# Mutations in a nanobody directed at a Chloroflexota glutaredoxin domain-containing protein

The target, a glutaredoxin domain-containing protein from Chloroflexota, has the sequence: MPNTEQPPADGVAIVYTHPTCGYCVLLKEDLSKDQIEYREIDVSKEPEKWSEVERLSGGDKITPVMVTATGEVEIGYKGIGCNYG

The starting nanobody (VHH), numbered sequentially along the chain, is: QVQLVESGGGLVQAGGSLRLSCAASGRTDSLAGSGWFRQAPGKEREFVAAIESIYGNTYYADSVKGRFTISRDNAKNTVYLQMNSLKPEDTAVYYCAAASIFRSGDYRAEYYDYWGQGTQVTVSS

Every structure and every verdict on binding below comes from computation rather than from experiment.

## Step 1: R103A

R103A, in the nanobody's CDR3, is predicted to be severely damaging. In the starting design, R103 rests against target D60 and forms a salt bridge with it. Alanine has neither the reach nor the charge to do this, and the mutant cannot be placed on the target with confidence. The arginine therefore appears to be an anchor, although this mutation does not separate the value of its charge from that of its long side chain. The starting design remains the incumbent, the best design so far.

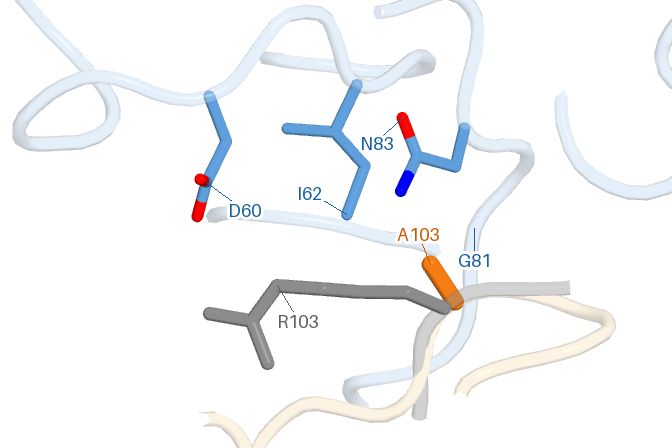
R103A near target D60, I62, G81 and N83, with the old side chain in gray, the new one in orange and the target's residues in blue. Here and below, any dashes link polar atoms that lie close in one sampled model; the description keeps to bonds found in a majority of the models.

## Step 2: I101L

The CDR3 mutation I101L ranks better than the incumbent. Isoleucine at this position lies against target I75, while leucine keeps that contact and also reaches target I62 and G79. The two side chains are equally large and both hydrophobic, but leucine branches one carbon farther from the backbone, which may suit the shape of the nonpolar patch in this design. The gain comes even though nanobody Y111 loses its hydrogen bond to target D60. L101 is carried forward.

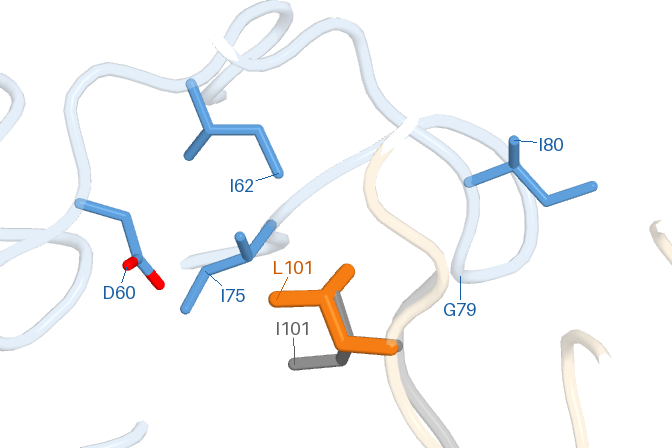
I101L among target D60, I62, I75, G79 and I80.

## Step 3: S104G and Y111N

Made together in CDR3, S104G and Y111N rank far worse, and no reliable model of the complex emerges. In the incumbent, the backbone of S104 hydrogen-bonds to the backbone of target G81 and N83, while Y111 only grazes target D60 and N83. Glycine could in principle make the same backbone bonds, but its flexibility may leave the loop less ready to pair with the target's strand. Asparagine, meanwhile, removes an aromatic ring that could help to support the loop. Either change might be responsible, and both are discarded.

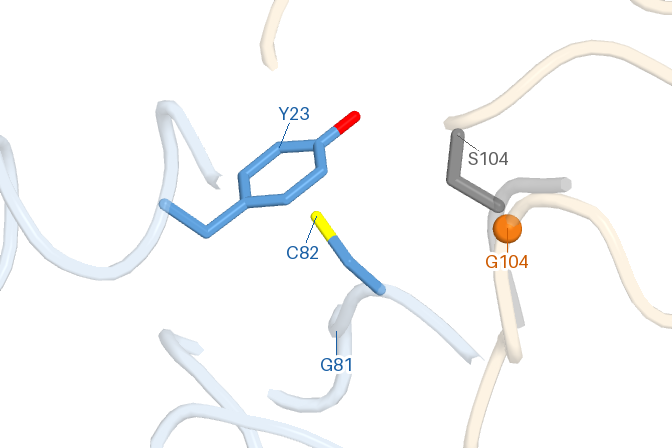
S104G beside target Y23, G81 and C82.

## Step 4: E52D and S104H

The combination of E52D in CDR2 and S104H in CDR3 is predicted to be damaging. Aspartate, though shorter than glutamate, retains the hydrogen bond to target Y23 and the contact with target I80. Histidine preserves the backbone bonds to target G81 and N83 and adds a contact with target C82. Since the old interactions survive, the contacts do not explain the decline, and it cannot be assigned to one mutation. The incumbent keeps E52 and S104.

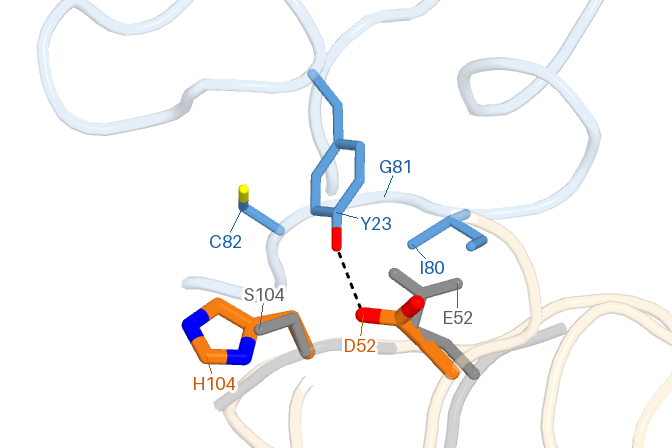
S104H and E52D with target Y23, I80, G81 and C82.

## Step 5: S100E

S100E is predicted to be tolerated, with essentially no change in rank. This CDR3 serine has only a glancing contact with target G79, and the same is true of the glutamate. The added negative charge probably stays in solvent at the margin of the interface, where it has no partner and little to disturb. The mutation is not retained.

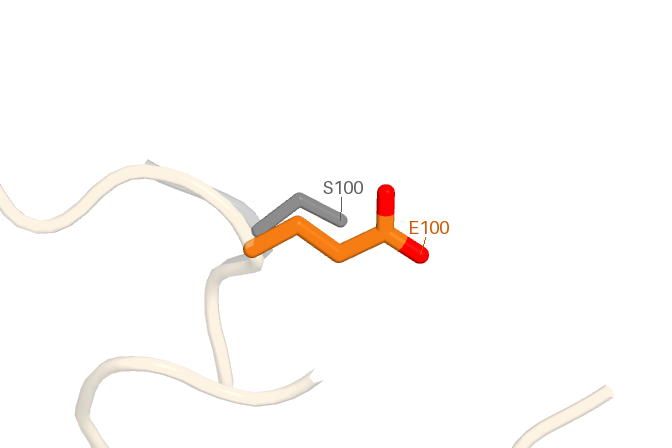
S100E, with no target residue close enough to be drawn.

## Step 6: D106G

With D106G in CDR3, the design ranks far worse. The aspartate lies against target N83 and hydrogen-bonds to it, whereas the glycine variant yields no trustworthy bound arrangement. The mutation removes a polar side chain and loosens the backbone at the same time, so the loss could reflect the missing contact, a change in the loop's shape, or both. D106 stays in place.

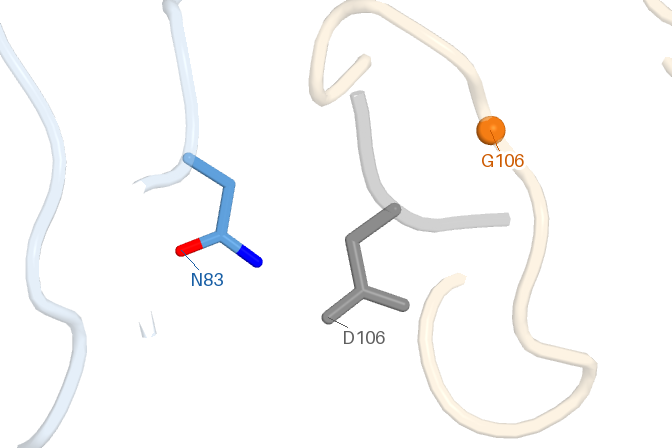
D106G near target N83, with the variant laid onto the earlier design's pose.

## Step 7: L101T

L101T is predicted to be strongly damaging. The incumbent's CDR3 leucine covers target I62, I75 and G79, but with threonine the position of the nanobody becomes uncertain. Threonine is shorter and carries a hydroxyl group. It would plausibly cover less of the patch while bringing a polar group up to isoleucine side chains that cannot hydrogen-bond to it. Leucine is kept.

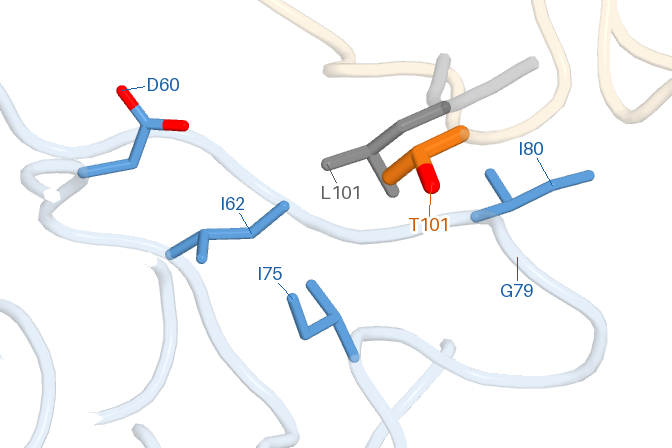
L101T in the vicinity of target I62, I75, G79 and I80.

## Step 8: Y55H and L101M

Pairing Y55H in CDR2 with L101M in CDR3 gives a design that ranks worse. Y55 leans on Y23 and L26, both helical residues of the target, and the smaller, more polar histidine keeps only L26. Methionine retains the leucine's contacts with target I62, I75 and G79 and extends to target I80.

The lost aromatic contact with Y23 is one reasonable explanation. Methionine is also more flexible than leucine, however, and touching more of the target need not mean fitting it better. Neither mutation is tested alone, and neither is carried forward.

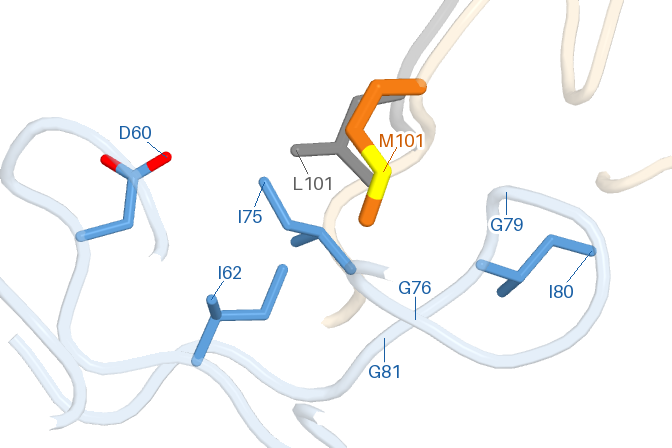
L101M surrounded by target I62, I75, G76, G79, I80 and G81.

## Step 9: L101R

The L101R variant ranks far worse than the incumbent. In place of leucine's contacts with target I62, I75 and G79, there is no dependable model of the interface at all. Arginine brings a long, charged side chain to a nonpolar surface, where shedding water is likely to be costly, and the nearby acidic target D60 evidently does not rescue it. Together with the threonine result, this suggests that nanobody position 101 needs a hydrophobic residue. L101 again stays.

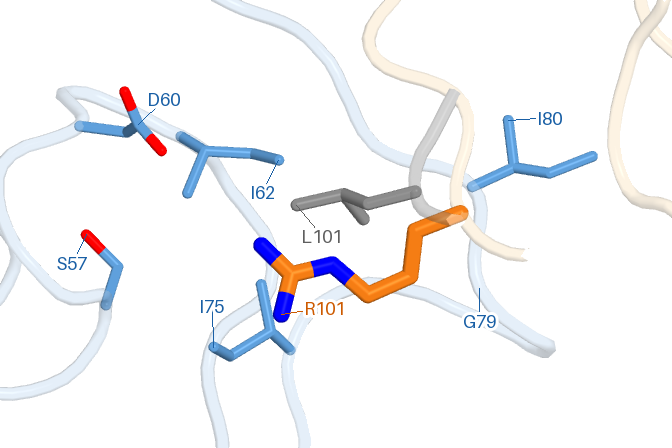
L101R with target S57, D60, I62, I75, G79 and I80.

## Step 10: R103N

R103N is predicted to be damaging, though less so than alanine was in the starting design. The incumbent's arginine touches target D60 and N83 and makes the salt bridge to D60. Asparagine stays against N83 and meets target I62, but it gives up D60 entirely.

The rest of the interface adjusts. Nanobody A32 gains a contact with target I80, nanobody I54 reaches target Y23, and nanobody S104 adds a hydrogen bond to the backbone of target G81, while the bond between nanobody D106 and target N83 disappears. These scattered gains apparently fail to make up for the lost charge pair, and the arginine is retained.

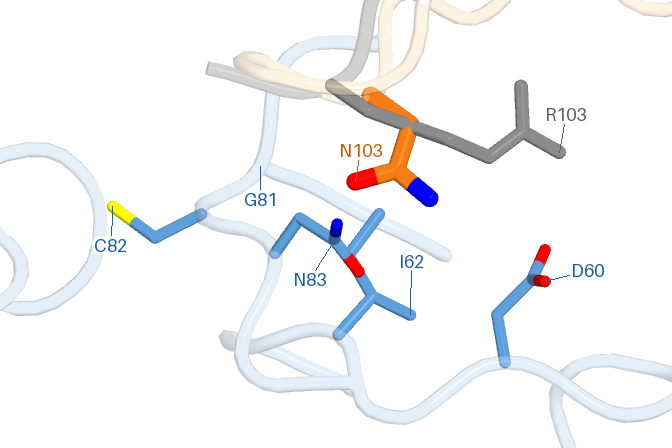
R103N alongside target D60, I62, G81, C82 and N83.

## Step 11: Y111K

Y111K, in CDR3, is predicted to be advantageous. The tyrosine only brushes target D60 and N83, whereas lysine forms a salt bridge with D60. That loop aspartate now has both K111 and R103 of the nanobody as partners, and the added charge complementarity is the likely source of the gain.

There are apparent costs, since nanobody D106 loses its hydrogen bond to target N83 and comes close to the like-charged target D60. The design improves regardless, so that hydrogen bond seems dispensable here. K111 joins L101 in the new incumbent.

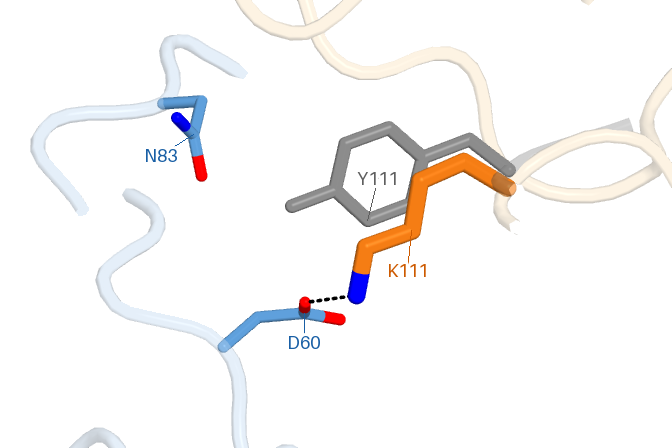
Y111K next to target D60 and N83.

## Step 12: D106I

D106I ranks far worse. In the incumbent, this CDR3 aspartate touches target N83 and sits near target D60, so an uncharged replacement might be expected to relieve repulsion. Instead, the isoleucine variant has no convincing placement on the target. A branched hydrophobic side chain may be poorly suited to these polar surroundings, or the aspartate may help to organize CDR3 in a way that its target contacts do not reveal. The incumbent is unchanged.

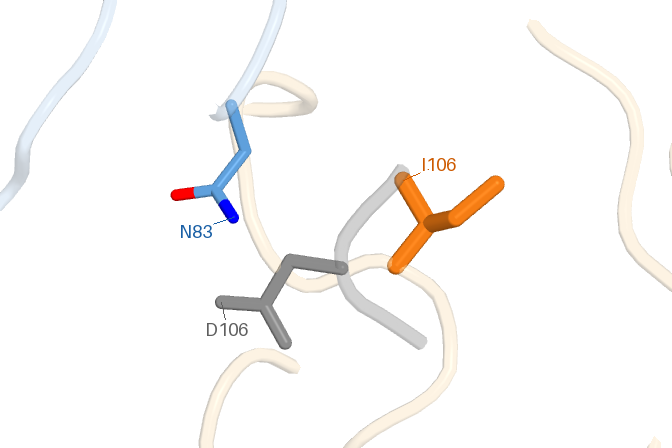
D106I by target N83, with the variant superimposed on the earlier design's pose.

## Step 13: A32S and S104I

A32S in CDR1 and S104I in CDR3 are together predicted to be highly advantageous. A32 simply touches target G79. Serine keeps this contact and adds hydrogen bonding to the backbone of target K78 and G79, a good use of a small hydroxyl group beside an exposed loop.

At position 104, isoleucine preserves the backbone bonds to target G81 and N83 and lays its side chain against target Y23 and I80. Its branching close to the backbone also favors an extended, strand-like conformation. The glycine and histidine tried earlier offer neither this branching nor an aliphatic surface, although each came with a second mutation. Both new residues thus make plausible contributions, and the credit cannot be divided between them. Both enter the incumbent.

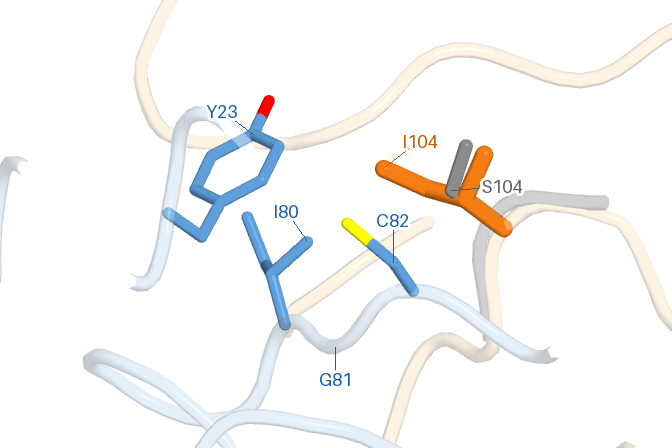
S104I with target Y23, I80, G81 and C82.

## Step 14: L101I

Restoring the original CDR3 isoleucine through L101I is predicted to be tolerated, and the rank stays about level. Isoleucine touches target I75 and G79 but lacks leucine's contact with target I62. This qualifies the lesson of step 2, because leucine's advantage there does not reappear after the changes at nanobody positions 32, 104 and 111. The improved interface may depend less on the exact branching at 101, provided the residue is aliphatic and of this size. With nothing gained, L101 remains.

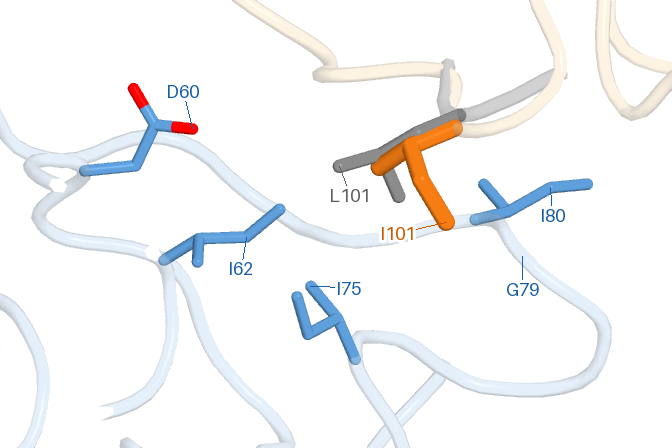
L101I amid target D60, I62, I75, G79 and I80.

## Step 15: S100R

S100R ranks about the same as the incumbent. Like the CDR3 serine it replaces, arginine just skims target G79. Opposite charges have now both been tolerated at this position, which suggests that the side chain points away from the binding surface. Positive charge seems to help only where it can reach a partner, as nanobody K111 does. Serine is kept.

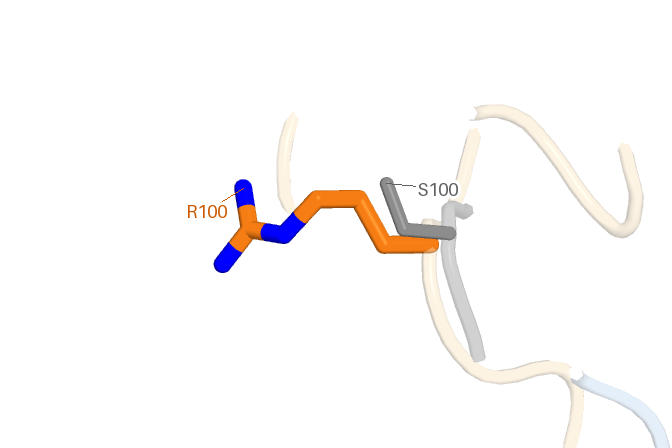
S100R, shown without target residues because none lies near enough.

## Step 16: D106H

The CDR3 mutation D106H is predicted to be severely damaging. Histidine maintains the contact with target N83 and removes the negative charge near target D60, but nanobody R103 no longer lies snugly against target D60 and I62. This indirect effect hints that D106 helps to hold the arginine or its loop in position. Such a role would also fit the results for glycine and isoleucine, though it remains an inference. The aspartate is retained.

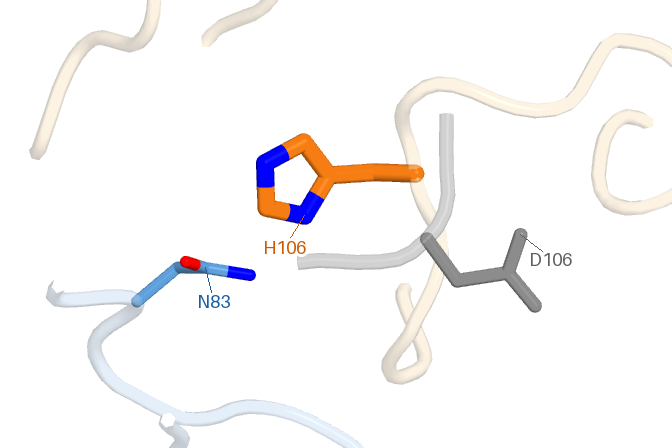
D106H near target N83, with the old binder laid onto the new pose.

## Step 17: R103Y

Introducing R103Y in CDR3 makes the design rank far worse. The incumbent's arginine contacts target D60 and I62 and forms its salt bridge with D60. Tyrosine touches both residues and even hydrogen-bonds to D60, but it carries no charge, and nanobody L101 loses its own contact with target I62. Bulk and a neutral hydrogen bond appear to be poor substitutes for the ion pair, even with K111 present in the nanobody. All three replacements tried at 103 remove the positive charge and all rank worse, so R103 stays.

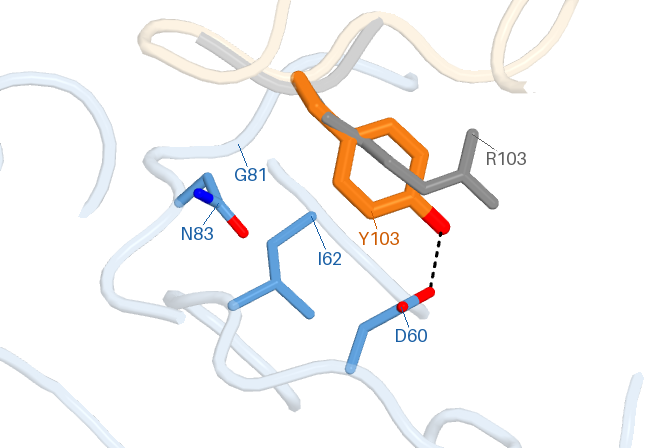
R103Y facing target D60, I62, G81 and N83.

## Step 18: D113N

D113N is predicted to be tolerated, leaving the rank practically unaltered. Neither the aspartate nor the asparagine at this CDR3 position makes a persistent contact with the target. Removing the charge while preserving the shape probably matters little away from the interface. The mutation is not adopted.

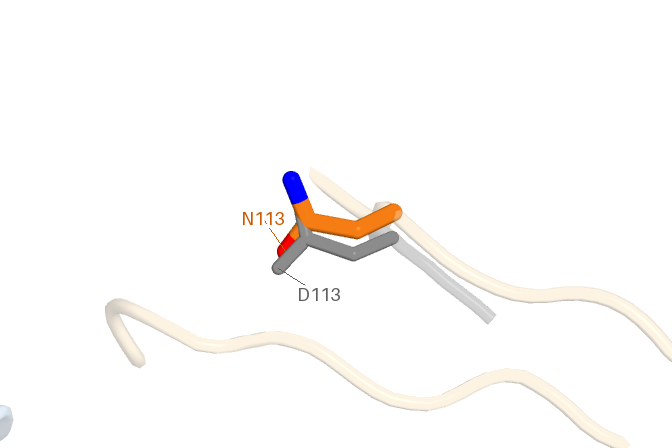
D113N, with no target residue within drawing distance.

## The resulting design

The best design overall is the incumbent established in step 13, which carries A32S, I101L, S104I and Y111K. It ranks far better than the starting nanobody, and its interface is predicted with confidence.

Its sequence is: QVQLVESGGGLVQAGGSLRLSCAASGRTDSLSGSGWFRQAPGKEREFVAAIESIYGNTYYADSVKGRFTISRDNAKNTVYLQMNSLKPEDTAVYYCAAASLFRIGDYRAEKYDYWGQGTQVTVSS

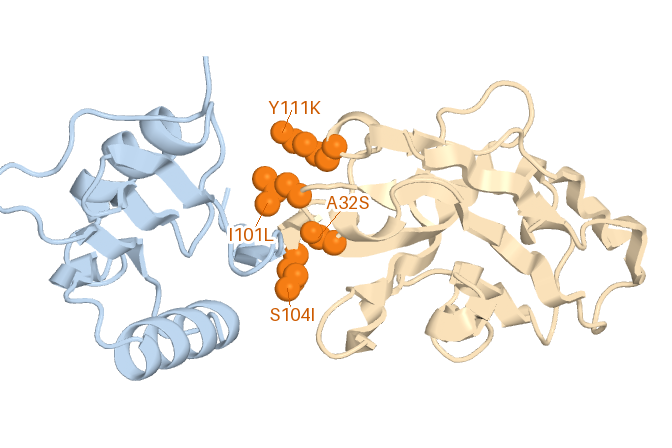
The whole final complex, with the target in pale blue, the nanobody in pale orange and the side chains that differ from the start as orange spheres.

## What the target wants from a binder

The predictions favor a CDR3 that pairs its backbone with the target, with nanobody F102 bonding to target G79 and G81, and nanobody I104 to target G81 and N83. Hydrophobic side chains flank this pairing. Leucine or isoleucine at 101 covers the patch around target I75, F102 (never varied) rests on target I80, and I104 meets target Y23 and I80. Target D60 calls for positive charge, supplied by arginine at 103 and lysine at 111. Aspartate is preferred at 106 despite its closeness to D60, possibly because it supports the loop.

Outside CDR3, the favored design uses a small hydrogen-bond donor, S32, against the backbone of target K78 and G79, although its benefit is seen only together with I104. In CDR2, E52 hydrogen-bonds to target Y23, the unvaried I54 covers target Y77, K78 and I80, and the aromatic Y55 lies on target Y23 and L26.

The predictions argue against threonine or arginine at nanobody position 101, an uncharged residue at 103, and glycine, isoleucine or histidine at 106. The pairs S104G with Y111N, E52D with S104H, and Y55H with L101M are also disfavored, without showing which member is at fault. Positions 100 and 113 accept the changes tried and appear to contribute little to predicted binding.